A binder at this site must bury greasy surface while also accommodating charge, because the target, a nuclear transport factor 2 family protein from an unclassified Pseudoxanthomonas, presents aromatic and aliphatic side chains among lysines, arginines and acids. The binder is a 112-residue nanobody, and both chains are numbered sequentially, without an antibody numbering scheme. All structures and binding changes described here are computed predictions, not observations.

The target sequence is: MNFHVPLLSAMLCLPMVCLAEEAADPVTAASPTVSPAELKASIRARSQAVFDAAFETCNLVALRALVADDMEFYHDKGGVVARSGSEFVGAIEKRCTGQKAPDSYRSRRELVESSQEVYPIPGYGAMEVGTHHFYERRGDGPESLAGVAKFSHVWQQVNGEWKLSRVMSYAHGPAP

The starting nanobody is: EVQLVESGGGLVQAGGSLRLSCVASGIDISSDAMAWYRQPPGNERDWVATIKDDGTAYADSVKGRFTVSRDNAKNTLYLQMNSLEPEDTATYYCWDQKNFIWGQGTLVTVSS

Backbone model:
């Protein structure tokens, strides 16, 4: 069956050639599913990209693209940190001003990879739970473990892209 | 019940000094990276100073004039502000970096 891609070719940016399928895929048709290992690796890569943008590079444009518009962030010490993606990026922006000086304090998030569990949410995305560590350093000095926490993330898949939709960060404690 | 409460703001003439306090309750801040930020009227919140166990860091605009310190026994963060200038007029906020907690702010007004 030939779709007249030229007629749909108003989009010259498509490499993704595979989504225009909204045209009418049957609701109950099984879509190809990613294996559990592939899903886990995809979510780990997306989670890494979010934390790199927020902590390592302070790349707010990249960060905004990685979170959902209605993203919410709940923290067991800080309360409701954000009720939208824009509010979340704004909170990160404020923190990032404190990392500009060469001798400023910086944070790095590290997933405890063996703790990561990822479960599909049919028709929506995935949920992720696990434990992560936060390291801090002054400037380019040595890192030290500053804290540990448990997390739960909900990821939304929008047009093939993963966006962070909900963050619960809890059981915060000092370094063991 | 977890909160940071700033105090010590007020009106001061240029060249004067103030000491701000930030008292933490519901959390122990003794090992946290703690910071002061300020928000001048009509402007965005800017970083001022940070303290952690291994030292301190300061924004260029305040180096040599401001000193951040803490008293772990009182669970309290301080900002000593000397040689104040009108450009230091702002609401000053205490922040716990690990826990994402802001205080409510204390207003400092420096008159010329």
């Amino acid at each position: 069956m030939n779709f007249h891609v030229p007629l749909l070719s108003a989009m010259l940016c498509l490499p993704m050639v595979c989504l225009a399928e909204e045209a009418a895929d049957p609701v109950t048709a099984a879509s190809p599913t990613v294996s559990p290992a592939e899903l886990k690796a995809s979510i780990r890569a997306r989670s890494q990209a979010v934390f790199d943008a927020a902590f390592e590079t302070c790349n707010l444009v990249a960060l905004r693209a990685l979170v959902a518009d209605d993203m919410e962030f709940y923290h067991d010490k800080g309360g409701v940190v954000a009720r939208s993606g824009s509010e979340f990026v704004g909170a990160i922006e404020k923190r990032c001003t404190g990392q500009k000086a060469p001798d400023s304090y910086r944070s790095r998030r590290e997933l405890v990879e063996s703790s990561q569990e990822v479960y599909p949410i049919p028709g929506y995305g995935a949920m992720e739970v696990g434990t992560h560590h936060f390291y801090e350093r002054r400037g380019d000095g040595p890192e030290s473990l500053a804290g540990v926490a448990k997390f739960s993330h909900v990821w939304q898949q929008v047009n093939g892209e993963w966006k962070l939709s909900r963050v619960m960060s809890y059981a915060h404690g000092p370094a063991p | 019940e977890v909160q940071l409460v700033e105090s010590g703001g007020g009106l001061v003439q240029a060249g004067g000094s103030l000491r701000l306090s930030c008292v933490a309750s519901g959390i122990d801040i003794s090992s946290d990276a703690m910071a002061w930020y300020r928000q001048p009227p009509g402007n965005e919140r800017d970083w001022v100073a940070t303290i952690k166990d291994d030292g301190t860091a300061y924004a260029d605009s305040v180096k040599g004039r401001f000193t951040v310190s803490r008293d772990n026994a009182k669970n309290t963060l301080y900002l000593q502000m000397n040689s104040l200038e009108p450009e230091d007029t702002a609401t000053y906020y205490c922040w716990d970096q690990k826990n994402f907690i802001w205080g409510q702010g204390t207003l400092v007004t420096v008159s010329s």

Initially, the binder's CDR2 loop lies against target Tyr105, its CDR3 loop meets target His75, Lys77 and Val81, and its framework rests on the helix bearing target Lys94. Each variant is made from and compared with the parent, the best design so far.

The change p.Ile101Phe is predicted to make a looser binder than the parent. In CDR3, isoleucine rests against target Lys77, whereas the bulkier ring lies on Gly78 instead. Binder Tyr37 also loses its hold on target Lys94.

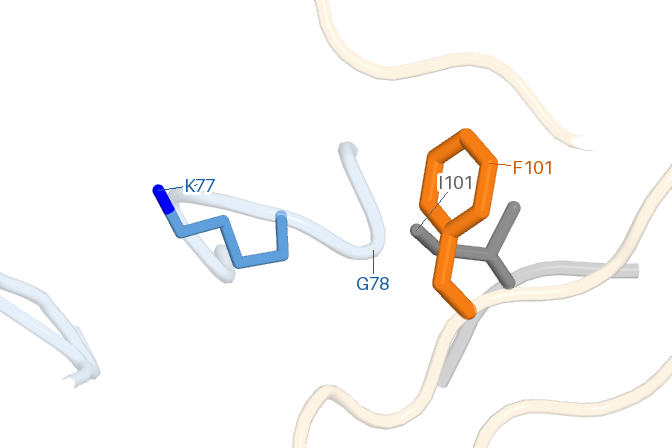
The change p.Ile101Phe is shown near target Lys77 and Gly78, with the old side chain gray, the new orange and target residues blue. Only one of the repeated predictions is pictured each time, with dashes for its possible hydrogen bonds; the text follows the consensus of the predictions, so the two can differ.

If p.Ser31Asn and p.Phe100Trp are introduced, predicted binding improves. Position 31 in CDR1 makes no lasting contact before or after. In CDR3, phenylalanine touches target His75 and Val81, while the larger indole also reaches Phe73, Ala91, Ile92 and Arg95. Better coverage of this largely nonpolar patch is a plausible cause, although neither change is tested alone. Both are carried forward.

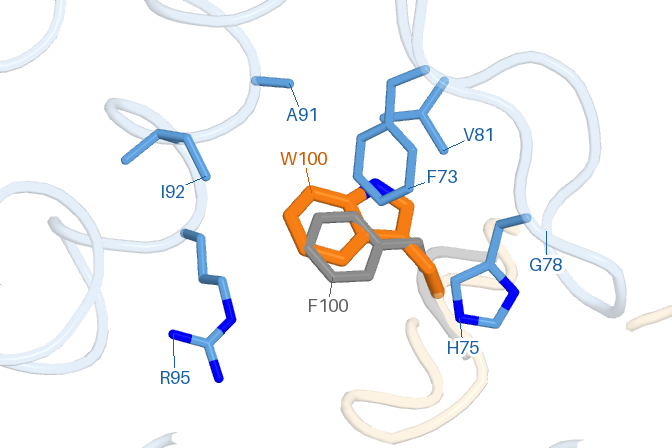
The change p.Phe100Trp is shown among target Phe73, His75, Val81, Ala91, Ile92 and Arg95.

In the variant with p.Thr50Glu and p.Asn99Phe, the modelled interaction is greatly weakened. Glu50 in CDR2 keeps threonine's contact with target Tyr105, hydrogen-bonds to its backbone and reaches Ser104. Phe99 in CDR3 stays on target Lys77 and adds His172, but loses asparagine's backbone hydrogen bond with Gly78. That loss, or the cost of partly burying a carboxylate, may outweigh the added contacts.

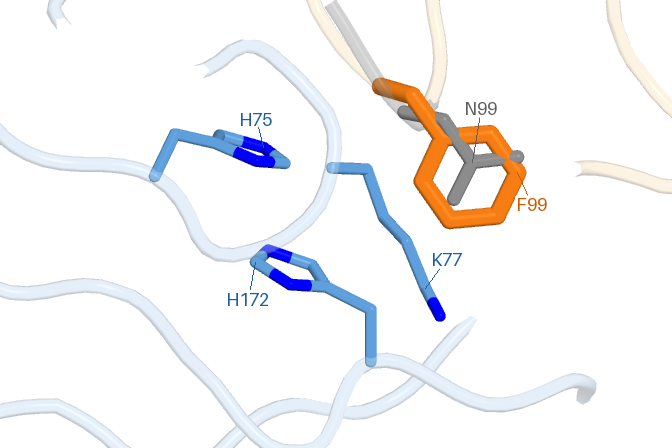
The change p.Asn99Phe is shown beside target His75, Lys77 and His172.

The prediction for p.Lys98Tyr with p.Asn99Tyr places the pair far below the parent. In the parent, Lys98 only grazes the target around His75 and Ala146, while Asn99 pairs with the backbone of target Gly78. No reliable binding arrangement emerges for the variant, so there are no new contacts to interpret.

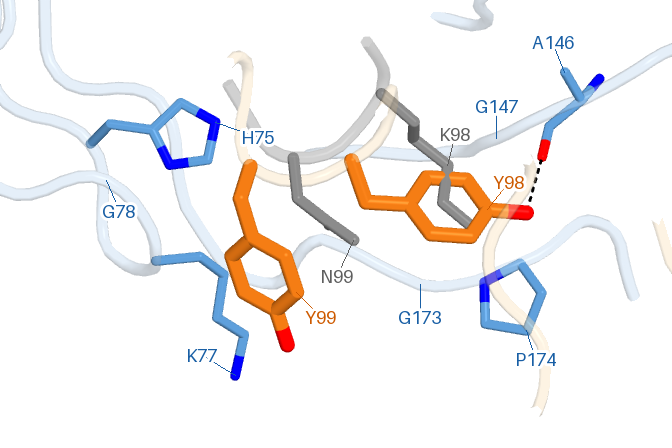
The changes p.Lys98Tyr and p.Asn99Tyr are shown with target His75, Lys77, Gly78 and Ala146.

Combining p.Lys98Asp with p.Asn99Tyr is expected to give a much looser binder. The nanobody docks differently, and both residues leave their former partners: Asp98 forms a salt bridge with target Lys94, and Tyr99 lies on target Lys94, Thr97 and Gly98. The new charge pair apparently cannot replace the original seating of CDR3.

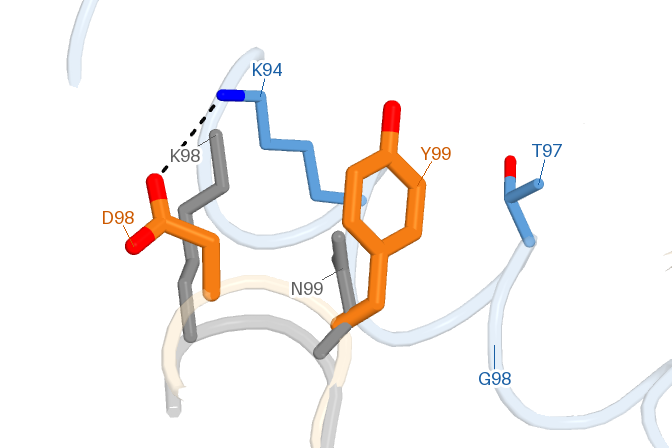
The changes p.Lys98Asp and p.Asn99Tyr are shown near target Lys94, Thr97 and Gly98, with the old binder laid onto the new pose.

If p.Lys98Thr is introduced alone, predicted binding is severely impaired. Threonine retains none of lysine's glancing contacts, the binder shifts, and its Gln97 loses hydrogen bonds to target Ser107 and Glu136. A residue with little direct contact can thus matter, perhaps by positioning its loop.

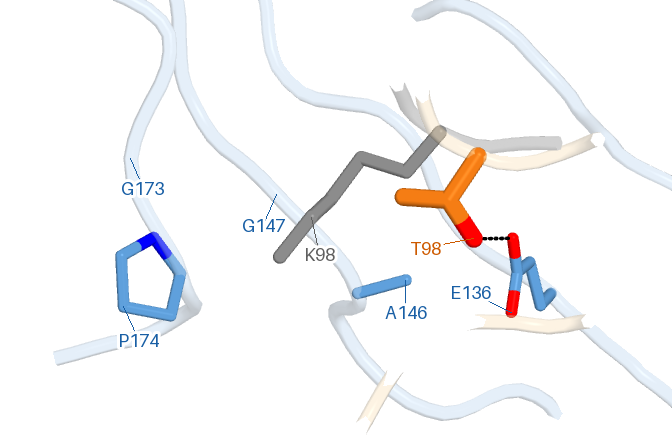
The change p.Lys98Thr is shown with target Glu136, Ala146, Gly147, Gly173 and Pro174.

With p.Thr56Ser and p.Asn99Leu, the computed interaction is much weaker. Position 56 in CDR2 keeps its backbone hydrogen bond to target Arg138 but loses that to Tyr105. Leu99 touches target Lys77 and His172, and its backbone bonds to His75 in place of Gly78. The resemblance to the Phe99 variant casts suspicion on position 99, without isolating it.

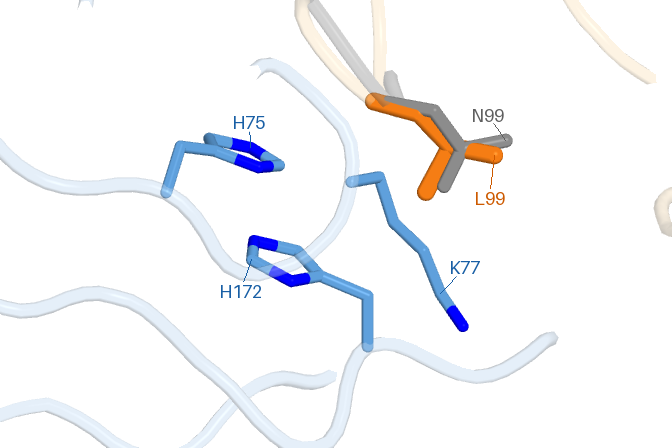
The change p.Asn99Leu is shown beside target His75, Lys77 and His172.

Modelling places p.Asn99His below the parent. Like asparagine, histidine rests on target Lys77 and pairs with the backbone of Gly78, so the contacts do not explain the decline. Keeping that hydrogen bond is evidently not enough.

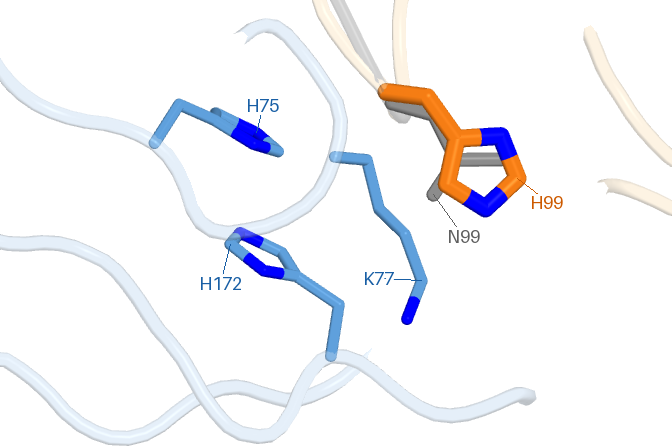
The change p.Asn99His is shown beside target His75, Lys77 and His172.

The change p.Ala33Leu is predicted to make a tighter binder. Alanine in CDR1 scarcely reaches target Glu136, whereas leucine lies against both Glu136 and Tyr105, probably filling space beside the aromatic ring. Elsewhere, binder Lys98 gains a backbone hydrogen bond to target His75, while binder Tyr37 loses its bond to target Lys94. Leu33 joins the parent.

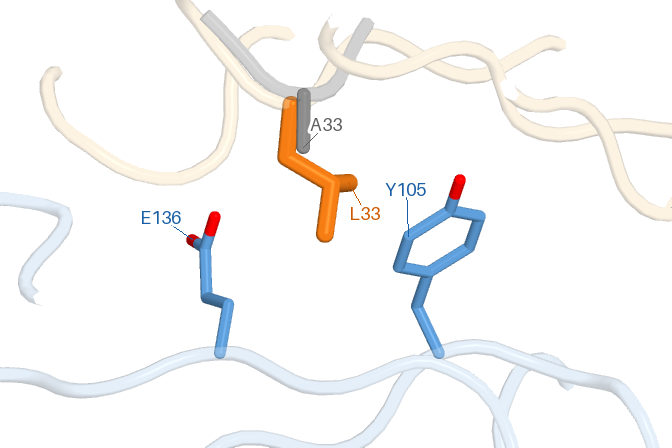
The change p.Ala33Leu is shown with target Tyr105 and Glu136.

If p.Gly55Tyr is introduced, predicted binding stays about the same. This CDR2 position trades a backbone hydrogen bond to target Tyr105 for packing against Asp103, Tyr105 and Arg138. Binder Tyr37 regains target Lys94, but framework hydrogen bonds to target Arg95 and Thr97 disappear. Gains and losses seem to cancel, and the parent keeps glycine.

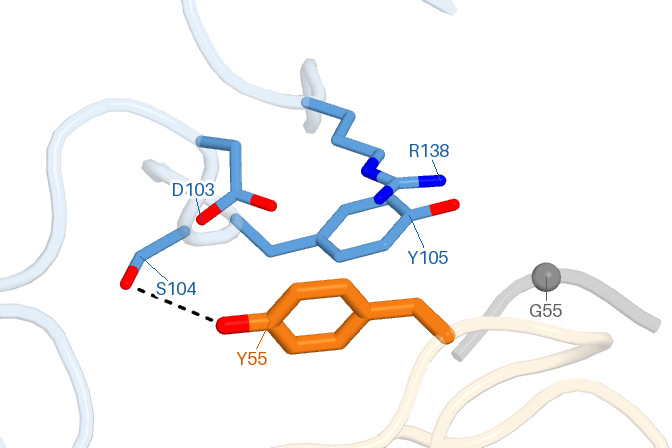
The change p.Gly55Tyr is shown with target Asp103, Ser104, Tyr105 and Arg138.

In the p.Leu33Tyr variant, the modelled interaction is weakened. Tyrosine touches target Tyr105 and Glu136 just as leucine does, so the contacts offer no clear cause. One inference is that leucine fits a space that alanine underfills and a rigid ring suits poorly.

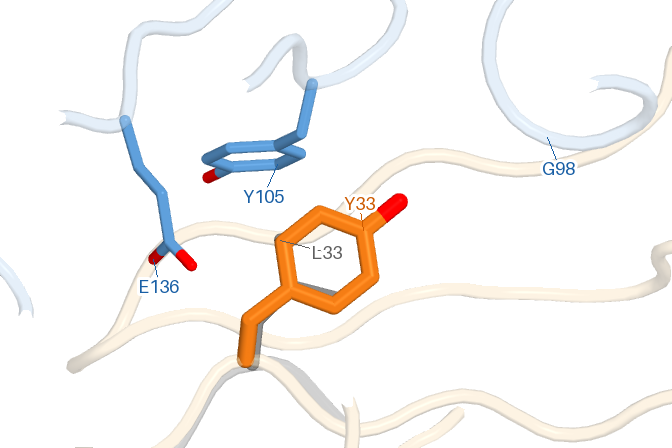
The change p.Leu33Tyr is shown with target Gly98, Tyr105 and Glu136.

Computation puts p.Ala57Asn with p.Gln97Arg far below the parent. The parent's Ala57 in CDR2 touches target Tyr105, and its Gln97 in CDR3 hydrogen-bonds to target Glu136. Although arginine could in principle pair with that acid, the variant cannot be placed on the target with confidence, and neither change can be blamed separately.

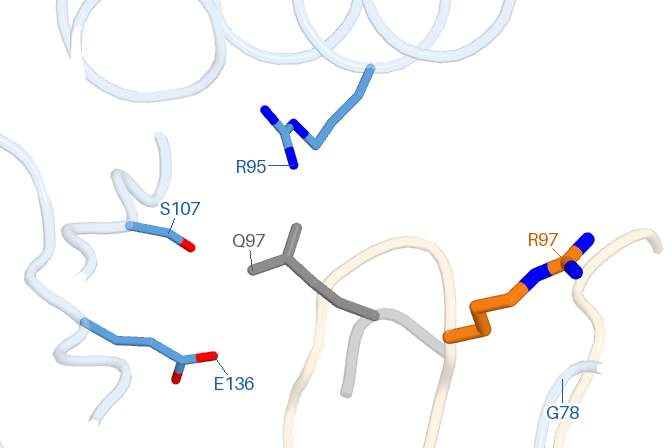
The change p.Gln97Arg is shown with target Gly78, Arg95, Ser107 and Glu136.

The change p.Trp95Gln is expected to leave the binder neither tighter nor looser. Tryptophan in CDR3 leans on target Arg95, while the smaller glutamine has no stable partner. A new backbone hydrogen bond from binder Gln97 to that arginine may help compensate. The parent is unchanged.

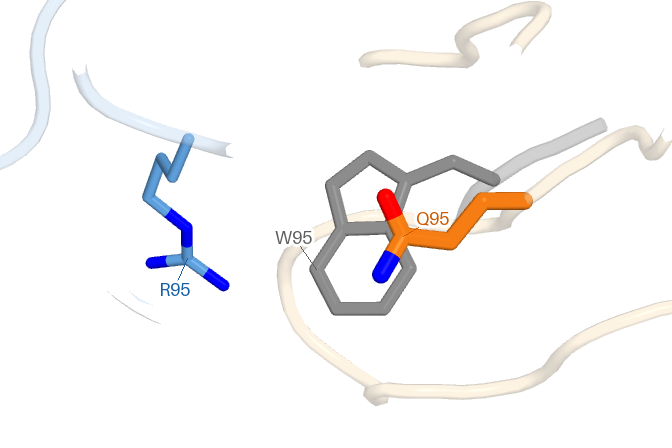
The change p.Trp95Gln is shown beside target Arg95.

If p.Gly55Tyr and p.Trp95Gln are introduced together, predicted binding improves, although each is neutral alone. The binder shifts, with Tyr55 covering target Asp103, Ser104, Tyr105 and Arg138, and Gln95 just brushing target Arg95. Binder Lys98 gains a hydrogen bond to the backbone of target Ala146. Removing the bulky tryptophan may let the nanobody settle where the new tyrosine becomes useful. Both changes are carried forward.

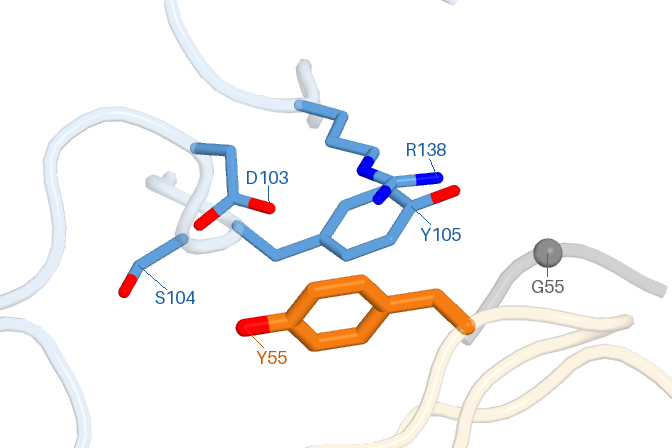
The change p.Gly55Tyr is shown in the paired variant with target Asp103, Ser104, Tyr105 and Arg138.

With p.Leu33Lys and p.Tyr55Phe, the computed interaction weakens. Lys33 stays on target Tyr105 and adds hydrogen bonds to its backbone and to target Gln99, while Phe55 keeps all of tyrosine's packing partners. Binder Gln97 no longer packs against target Arg95. Stripping water from the lysine or losing the tyrosine hydroxyl could be costly, but the two effects are not separated.

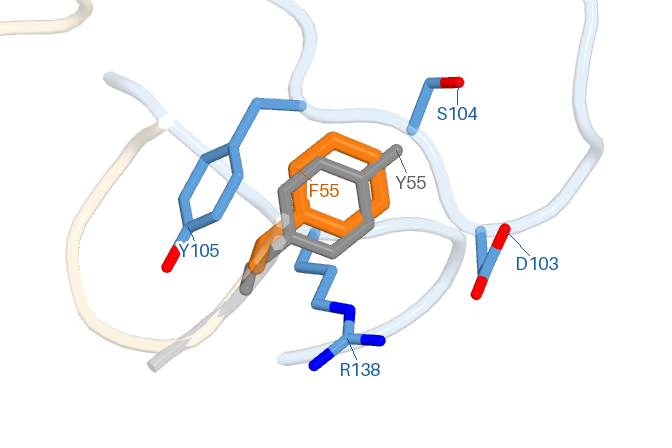
The change p.Tyr55Phe is shown with target Asp103, Ser104, Tyr105 and Arg138.

The prediction for p.Trp100Tyr falls below the parent. Tyrosine still meets target Phe73, His75 and Val81 but no longer reaches Ile92 or Arg95. This single change supports the inference that the indole is valuable because it spans the patch as far as the helix, which neither phenylalanine nor tyrosine does.

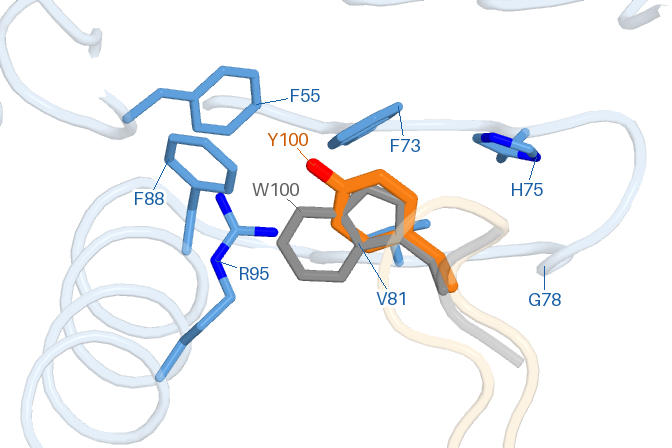
The change p.Trp100Tyr is shown among target Phe73, His75, Val81, Phe88 and Arg95.

The best design overall carries p.Ser31Asn, p.Ala33Leu, p.Gly55Tyr, p.Trp95Gln and p.Phe100Trp. It is predicted to bind far better than the starting nanobody, through a confidently modelled interface.

Its sequence is: EVQLVESGGGLVQAGGSLRLSCVASGIDISNDLMAWYRQPPGNERDWVATIKDDYTAYADSVKGRFTVSRDNAKNTLYLQMNSLEPEDTATYYCQDQKNWIWGQGTLVTVSS

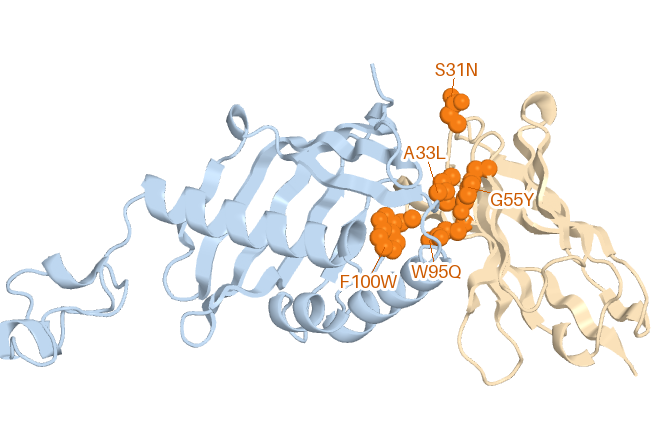
The whole final complex is shown with the target pale blue, the binder pale orange and side chains that differ from the start as orange spheres.

The predictions favor a binder that covers two patches. On the first, around target Phe73, Val81 and Ile92, they prefer tryptophan at binder position 100 to a smaller ring. On the second, around target Tyr105, they prefer a medium aliphatic side chain, leucine, at position 33, and tyrosine at 55 when accompanied by glutamine at 95. Binder Lys52 and Glu44 add salt bridges to target Glu136 and Lys94, and binder Tyr37 and Trp47 rest on the helix, though none of these is varied.

The predictions also favor keeping the binder's polar Lys98 and Asn99, its aliphatic Ile101 and, less certainly, Gln97. They argue against tyrosine at 33, phenylalanine at 101, the shorter residues tried at 98 and bulkier ones at 99, even where a replacement offers new contacts.